# Designing a minibinder against a HypC-family chaperone

The target is a bacterial hydrogenase formation chaperone of the HypC/HybG/HupF family: MCLSIPSQVVELHAGQESVTVDTMGVKRKVSSHLMSEPLALGDYVLIHIGFVMNKIDKADALESLALYQEIVEKLEQEENVS

The starting design is a 79-residue minibinder: SAMRSFVEDFFEEFRDDYLGGKATSEDTDDVVDAYLNSGDPRAAVRAMRRIIRRVVSSERDRPEIMFLFKLHFAAFLAQ

Predicted structure:
């Protein structure tokens, strides 16, 4: 099952059908060409394969990211073996 | 089994999406086996790190792709 990642739109690229999103501090430019509605700064979106898939509620996005970050931190705690 | 299929589908989709033709189905099998044989998701992280270091030549891109892997994998584990 492919799970899309919540991200926040932080820049609009007028005329390019793309936006820059911020995912927990990592910024990347992604295509918005599949969107049927316009995006705005601050929108929360689900990202898959460099594309915006859809908008999501801010509360849902933040809840998911908090859970995923907690799991990421656990994955990172035991990666390092001296 | 259904669990193995879900795990395979996740790693294959990540490979296709972020690594393209540079990584192979054998690479996917290695990560799946690392996870399922140990029962430890960090074994999958270590296996995937080796693959990303091999196939992603850009030093800037490696940590970003590794972060995206951990984030997607965290989402998979949370379901």
């Amino acid at each position: 099952m492919c799970l899309s990642i919540p991200s926040q739109v932080v820049e609009l690229h007028a005329g390019q059908e793309s936006v820059t999103v911020d995912t927990m501090g990592v910024k990347r430019k992604v295509s918005s060409h599949l969107m049927s509605e316009p995006l705005a700064l601050g929108d929360y979106v689900l990202i898959h394969i460099g594309f915006v898939m859809n908008k999501i509620d801010k509360a849902d996005a933040l809840e998911s990211l908090a859970l995923y970050q907690e799991i990421v931190e656990k994955l990172e705690q035991e990666e390092n073996v001296s | 089994s259904a669990m193995r299929s879900f795990v395979e589908d996740f790693f294959e989709e990540f490979r296709d999406d972020y690594l393209g033709g540079k990584a192979t189905s054998e690479d996917t099998d290695d990560v799946v086996d690392a996870y399922l044989n140990s029962g430890d998701p960090r074994a999958a992280v270590r296996a995937m790190r080796r693959i990303i270091r091999r196939v992603v030549s850009s030093e800037r891109d490696r940590p970003e792709i590794m972060f995206l892997f951990k984030l997607h994998f965290a989402a998979f584990l949370a379901q």

The site combines a helical stretch of the target, bearing hydrophobic L67, Y68, I71, V72 and L75 and acidic E76, E78 and E79, with a region of strands and loops that includes I5, M24, V26, R28, H48 and I49. At the start, binder helix 3 meets the helical stretch, helix 1 and the loop after it lie by target H48 and I49, and helix 4 spans both regions.

All structures and binding effects here are computed rather than measured, so they may be mistaken. Every replacement is in the binder, and each variant is compared with its parent, the best design up to that point.

1. Binder L68, in helix 4, rests against target R28. What does L68V do? Predicted binding is unchanged, and the parent stays. Valine makes no lasting contact with the target, so the leucine's contact with R28 probably contributes little in this design.

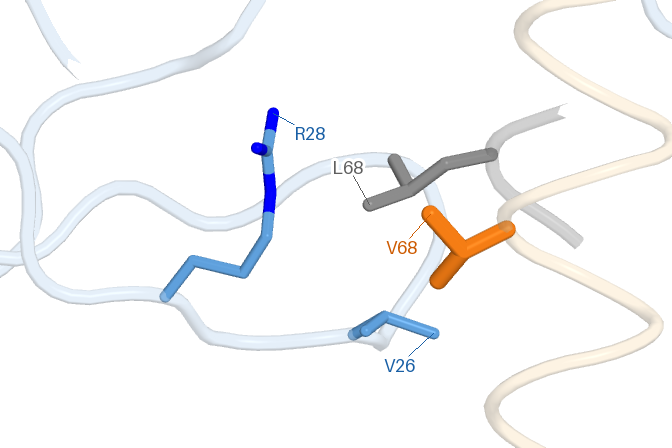
L68V is shown with target V26 and R28, with the old side chain in gray, the new one in orange and target residues in blue. Throughout, dashed lines are the polar contacts of just the one model drawn; the description keeps to bonds found in a majority of the models.

2. Binder F10, in helix 1, only grazes target M1, while A78, in helix 4, sits against target L67 and Y68. How does F10V+A78G fare? Predicted binding is reduced. V10 meets target L3, but G78 keeps only a faint contact with target I71. Glycine removes a methyl group from a hydrophobic surface and tends to loosen helices, which could explain the loss, although its effect cannot be separated from that of F10V.

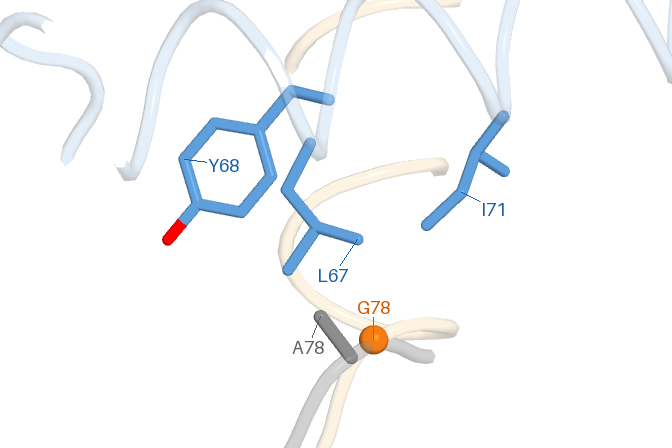
A78G is shown with target L67, Y68 and I71.

3. Binder A74, in helix 4, lies against target Y68 and I71. What follows from the larger hydrophobic side chain of A74L? Predicted binding is greatly reduced. The model cannot place this binder reliably, so there are no new contacts to interpret. The likely cause is crowding: where two helices approach closely, alanine can fit a gap too small for leucine.

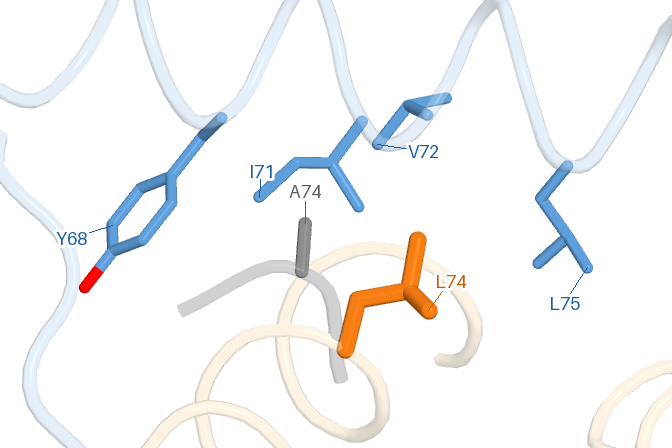
A74L is shown with target Y68, I71, V72 and L75.

4. Binder S5, in helix 1, has no stable target contact, and E64, in helix 4, touches target V26. What is the effect of S5D+E64D? Predicted binding is improved, and this variant becomes the parent. D5 still has no partner, and the shorter D64 stays against V26. Elsewhere, binder F6, F10 and Y18 gain contacts with target M1, I49 and R28, respectively, while binder L71 leaves target M24 and binder A78 leaves target L67. The binder may settle a little differently, but the contacts do not reveal which replacement helps.

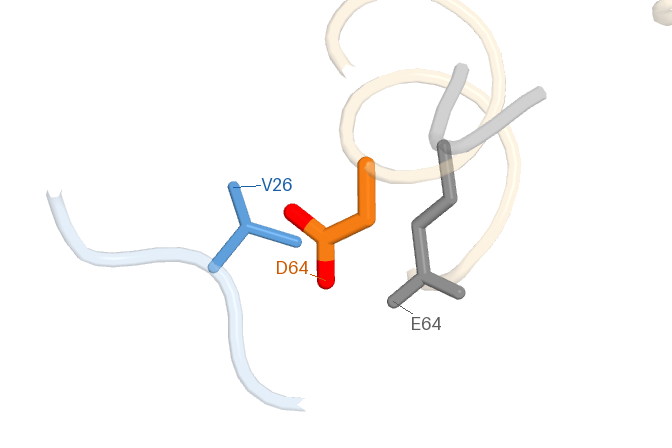
E64D is shown beside target V26.

5. Binder E13, in helix 1, forms a hydrogen bond with target H48. What happens when E13K reverses its charge? Predicted binding is unchanged, and E13 is kept. Lysine only brushes target H48 and I49, and the salt bridge from binder R42 to target E78 disappears. Apparently this parent can do without the negative charge at position 13, at least when another long, charged side chain takes its place.

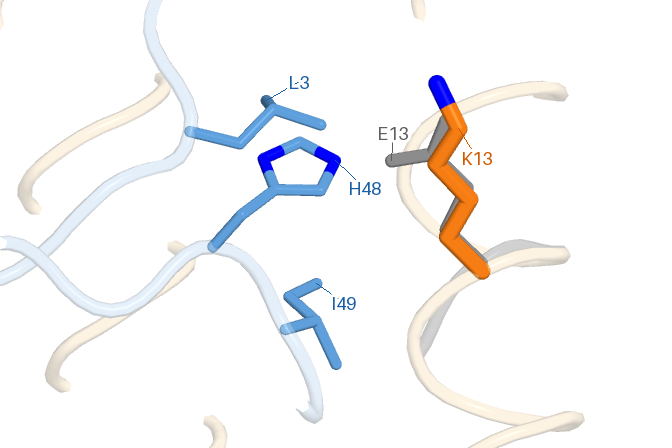
E13K is shown with target L3, H48 and I49.

6. In the parent, binder E13 bonds to target H48, and binder L68 leans on target V26 and R28. How does E13Q+L68Q compare? The pair reduces predicted binding. Q13 makes only glancing contact with target M1, as Q68 does with R28, and binder Y18 loses both its hydrogen bond and its packing with R28. Each position has tolerated a different replacement alone, so the cost may come from weakening both at once, or from glutamine suiting one of them poorly.

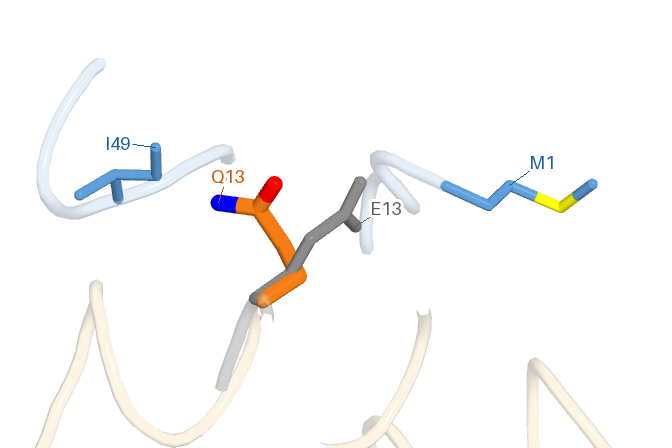
E13Q is shown with target M1 and I49, with the old binder overlaid on the new pose.

7. Binder L71, in helix 4, nestles against target I5 and Y68, while the terminal Q79 skims target M1, C2 and L3. What comes of L71S+Q79D? Predicted binding is sharply reduced. S71 hardly reaches target I5, M24 and V72, and D79 has no lasting contact. A small polar serine probably leaves this hydrophobic surface poorly covered, though the added charge at position 79 may share the blame.

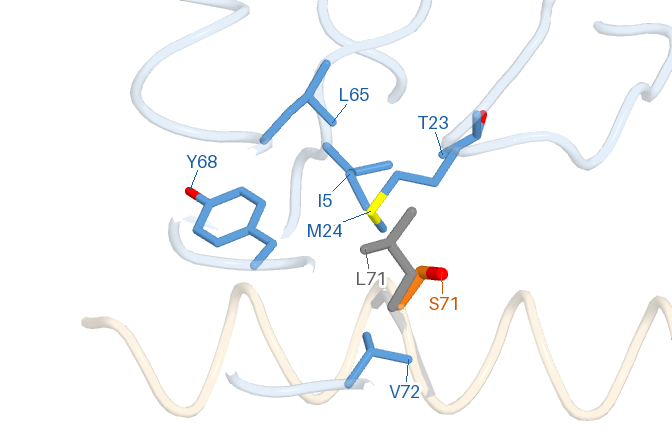
L71S is shown with target I5, T23, M24, L65, Y68 and V72.

8. Binder Y18, in the loop after helix 1, hydrogen-bonds to target R28 and lies against both R28 and I49. Does Y18I make a difference? Predicted binding is essentially unchanged, so tyrosine stays. I18 has no regular contact with the target, but binder E13 trades its bond to target H48 for a salt bridge with R28, and binder F14 also meets R28. These new contacts may make up for the missing tyrosine.

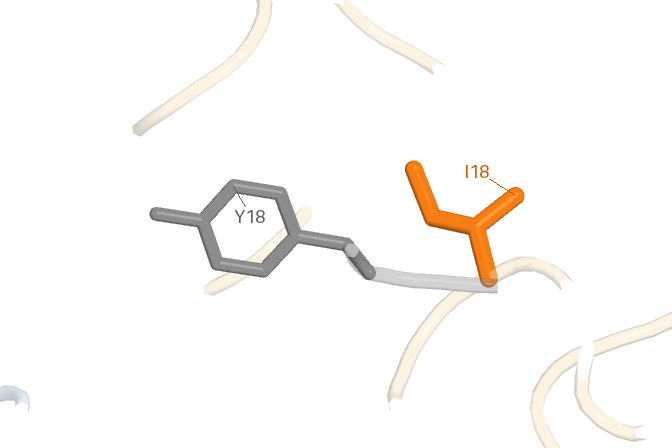
Y18I is shown with the old binder overlaid on the new pose and no target residue near enough to draw.

9. Binder F6, in helix 1, touches target M1. What does the added hydroxyl of F6Y do? It leaves predicted binding unchanged and is not carried forward. Y6 still touches M1, which suggests that the aromatic ring common to both residues is enough for this contact.

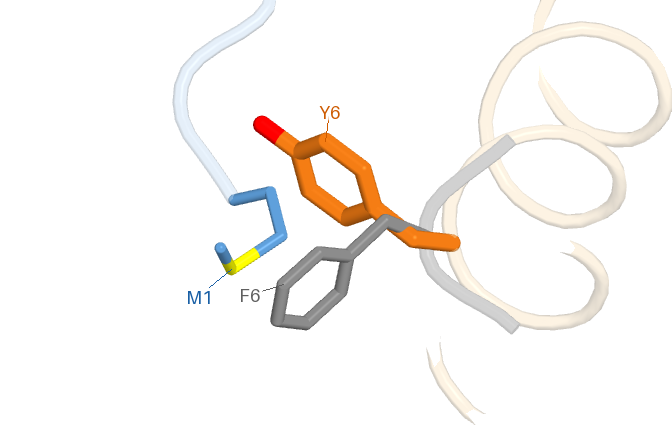
F6Y is shown beside target M1.

10. Binder D17, in the loop after helix 1, contacts target I49. What results from lengthening it with D17E? Predicted binding is improved, making this the new parent. E17 reaches target G50 as well as I49, and binder A75 and Q79 pick up target L3 and C2, respectively, although other contacts lapse, including the salt bridge from binder R42 to target E78. The extra methylene may help the side chain meet the target loop in this particular parent.

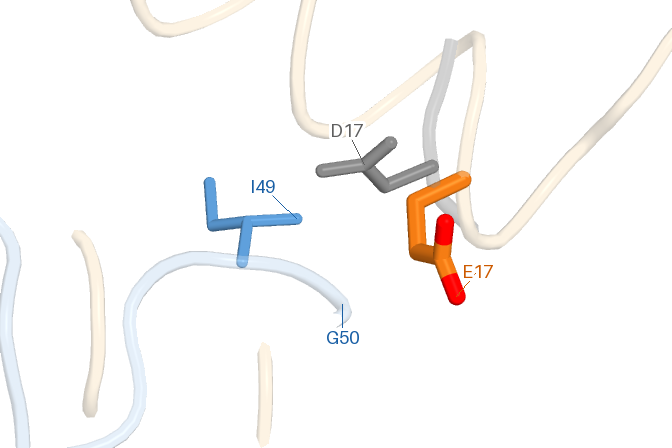
D17E is shown with target I49 and G50.

11. Binder E26, in helix 2, has no stable target contact, and F67, in helix 4, covers target M24 and V26. How does E26K+F67R turn out? Predicted binding is improved, and both replacements pass into the parent. R67 stays against V26 and hydrogen-bonds to the backbone of M24. Binder E13 gains a bond to the backbone of target I49, and binder F14 and E17 meet target R28. Arginine plausibly suits this spot because its long stem can pack while its tip donates hydrogen bonds. K26 might also help by complementing the target's overall negative charge, so neither replacement can take sole credit.

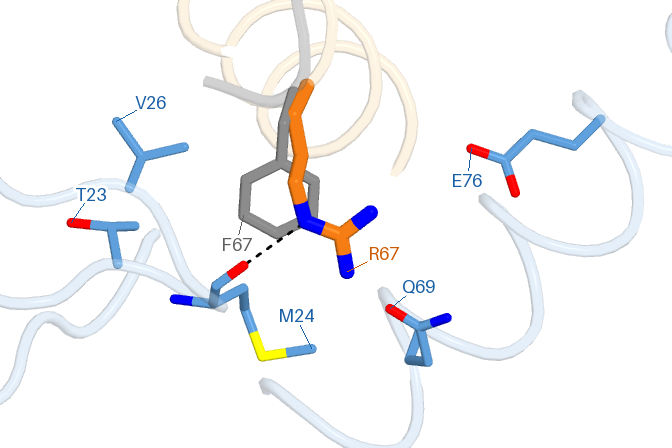
F67R is shown with target T23, M24, V26, Q69 and E76.

12. Binder E17 now lies against target R28 and forms a salt bridge with it. What happens on returning to aspartate with E17D? Predicted binding is unchanged, and the parent keeps E17. D17 loses R28 and merely grazes target K29. The advantage of glutamate in variant 10 thus seems to depend on the surrounding interface, and its salt bridge appears to add little here.

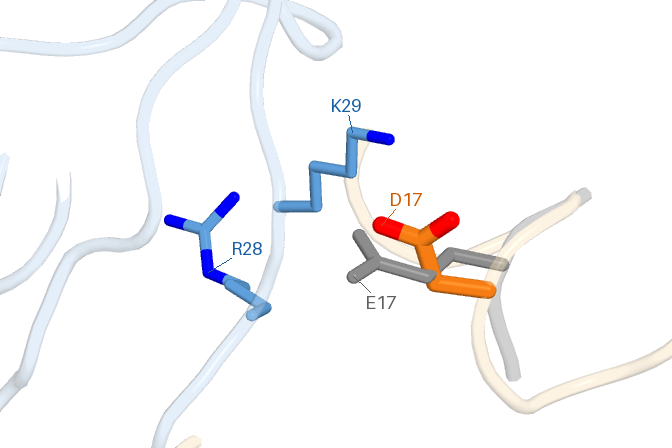
E17D is shown with target R28 and K29.

13. Binder R49, in helix 3, forms a salt bridge with target E79. What does R49T do? This replacement reduces predicted binding. Threonine, short and uncharged, makes no lasting target contact, and farther away binder E13 loses its bond to target I49 while binder F14 and E17 leave target R28. A long, positive side chain probably helps hold the binder against the acidic end of the target helix.

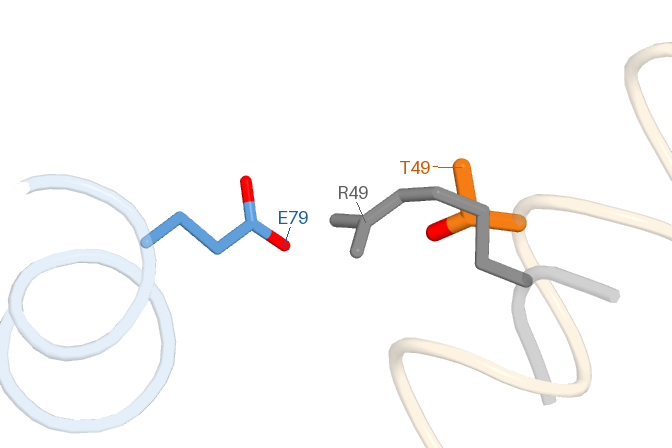
R49T is shown with target E79.

14. Binder E13 rests on target H48 and bonds to the backbone of target I49. How does an aromatic ring fare in E13F? Predicted binding is greatly reduced. F13 only skims target L3, and although binder E17 takes over the bond to I49, it and binder F14 lose target R28. Since lysine is tolerated in an earlier parent, the trouble is more likely a rigid, nonpolar ring in a polar spot than the loss of negative charge alone.

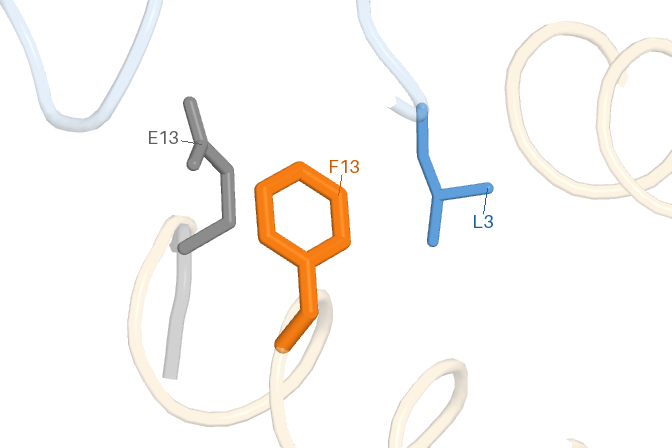
E13F is shown with target L3, with the old binder overlaid on the new pose.

15. Binder D9, in helix 1, lightly touches target M1 and C2, one turn from where binder E13 engages target H48 and I49. What is the result of D9S+E13N? Predicted binding is reduced by a wide margin. S9 has no stable contact, N13 scarcely reaches H48 and I49, and binder R67 loses its bond to target M24. Asparagine may be too short for position 13 despite being polar, but D9S could also contribute.

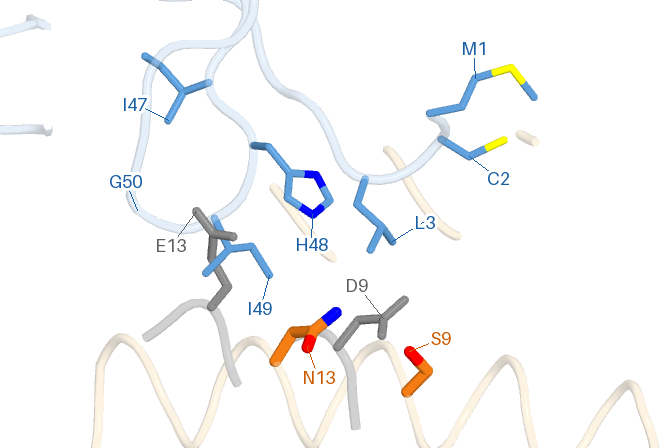
E13N and D9S are shown with target M1, C2, L3, I47, H48, I49 and G50.

16. Binder R46, in helix 3, has no lasting target contact, while A75, in helix 4, sits against target Y68. What about R46G+A75V? Together they strongly reduce predicted binding. G46 has no partner and V75 still meets Y68, so the local contacts do not explain the result, though binder E13 loses its hold on target H48 and I49. Glycine may destabilize helix 3, or the branched valine may nudge helix 4 out of place.

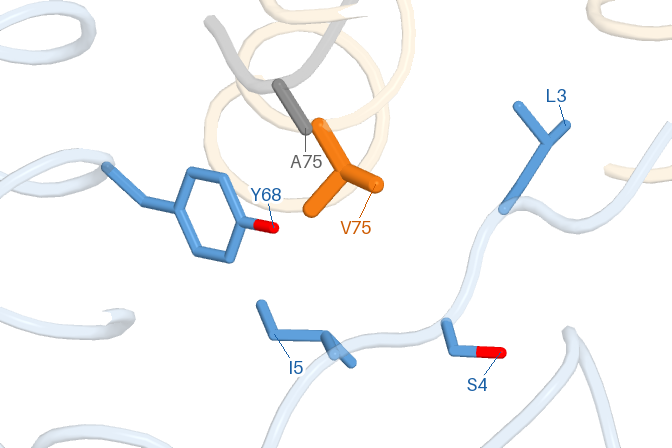
A75V is shown with target L3, S4, I5 and Y68.

17. Binder R49 pairs with target E79, and binder H72, in helix 4, touches target I5. How does R49E+H72Q compare with the parent? Predicted binding is reduced. Q72 keeps the contact with I5, whereas E49 loses the salt bridge and finds no other partner. That agrees with R49T and points to position 49 as a likely cause, but H72Q is not tested alone.

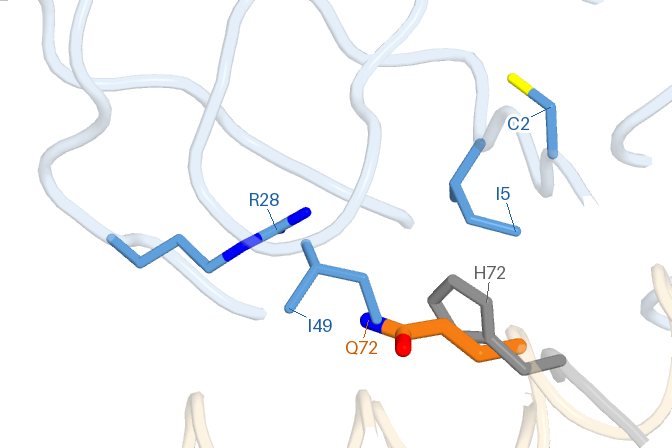
H72Q is shown with target C2, I5, R28 and I49.

The best design overall is variant 11, which carries S5D+D17E+E26K+E64D+F67R: SAMRDFVEDFFEEFRDEYLGGKATSKDTDDVVDAYLNSGDPRAAVRAMRRIIRRVVSSERDRPDIMRLFKLHFAAFLAQ

Its predicted binding is greatly improved over the start, and its interface is modelled with confidence.

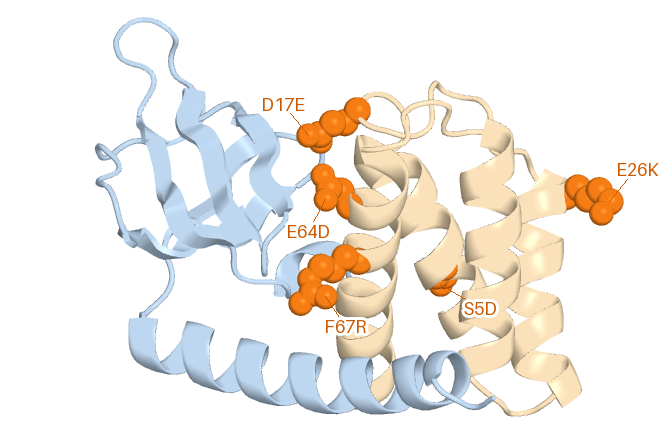
The final complex is shown with the target in pale blue, the binder in pale orange and the side chains that differ from the start as orange spheres.

The predictions favor a binder whose helix 4 fits closely against the target's hydrophobic surface. The clearest need is a small side chain at binder position 74, facing target Y68 and I71. Paired replacements also support, less directly, keeping leucine at 71 against target M24 and V72, and alanine at 75 and 78 by target Y68 and L67. Near target V26 and the M24 backbone, the favored design has D64 and R67, though each arrives with a second replacement away from the interface.

Along the target helix, the predictions favor positive side chains opposite the acidic residues. Binder R49, facing target E79, has direct support, while binder R42 and K70 form salt bridges that no replacement probes. Binder P41 and V45 cover target L75 nearby. At position 13, by target H48 and I49, a long, charged side chain fares best, meaning glutamate or, in an earlier parent, lysine. Glutamate at 17 helps in one setting and is neutral in another, and positions 6, 18 and 68 each tolerate some change.

The predictions argue against bulk at 74, an aromatic ring at 13 and loss of the arginine at 49. With less certainty, they also argue against a small polar residue at 71, a shortened side chain at 13, a branched one at 75 and glycine within the helices that meet the target.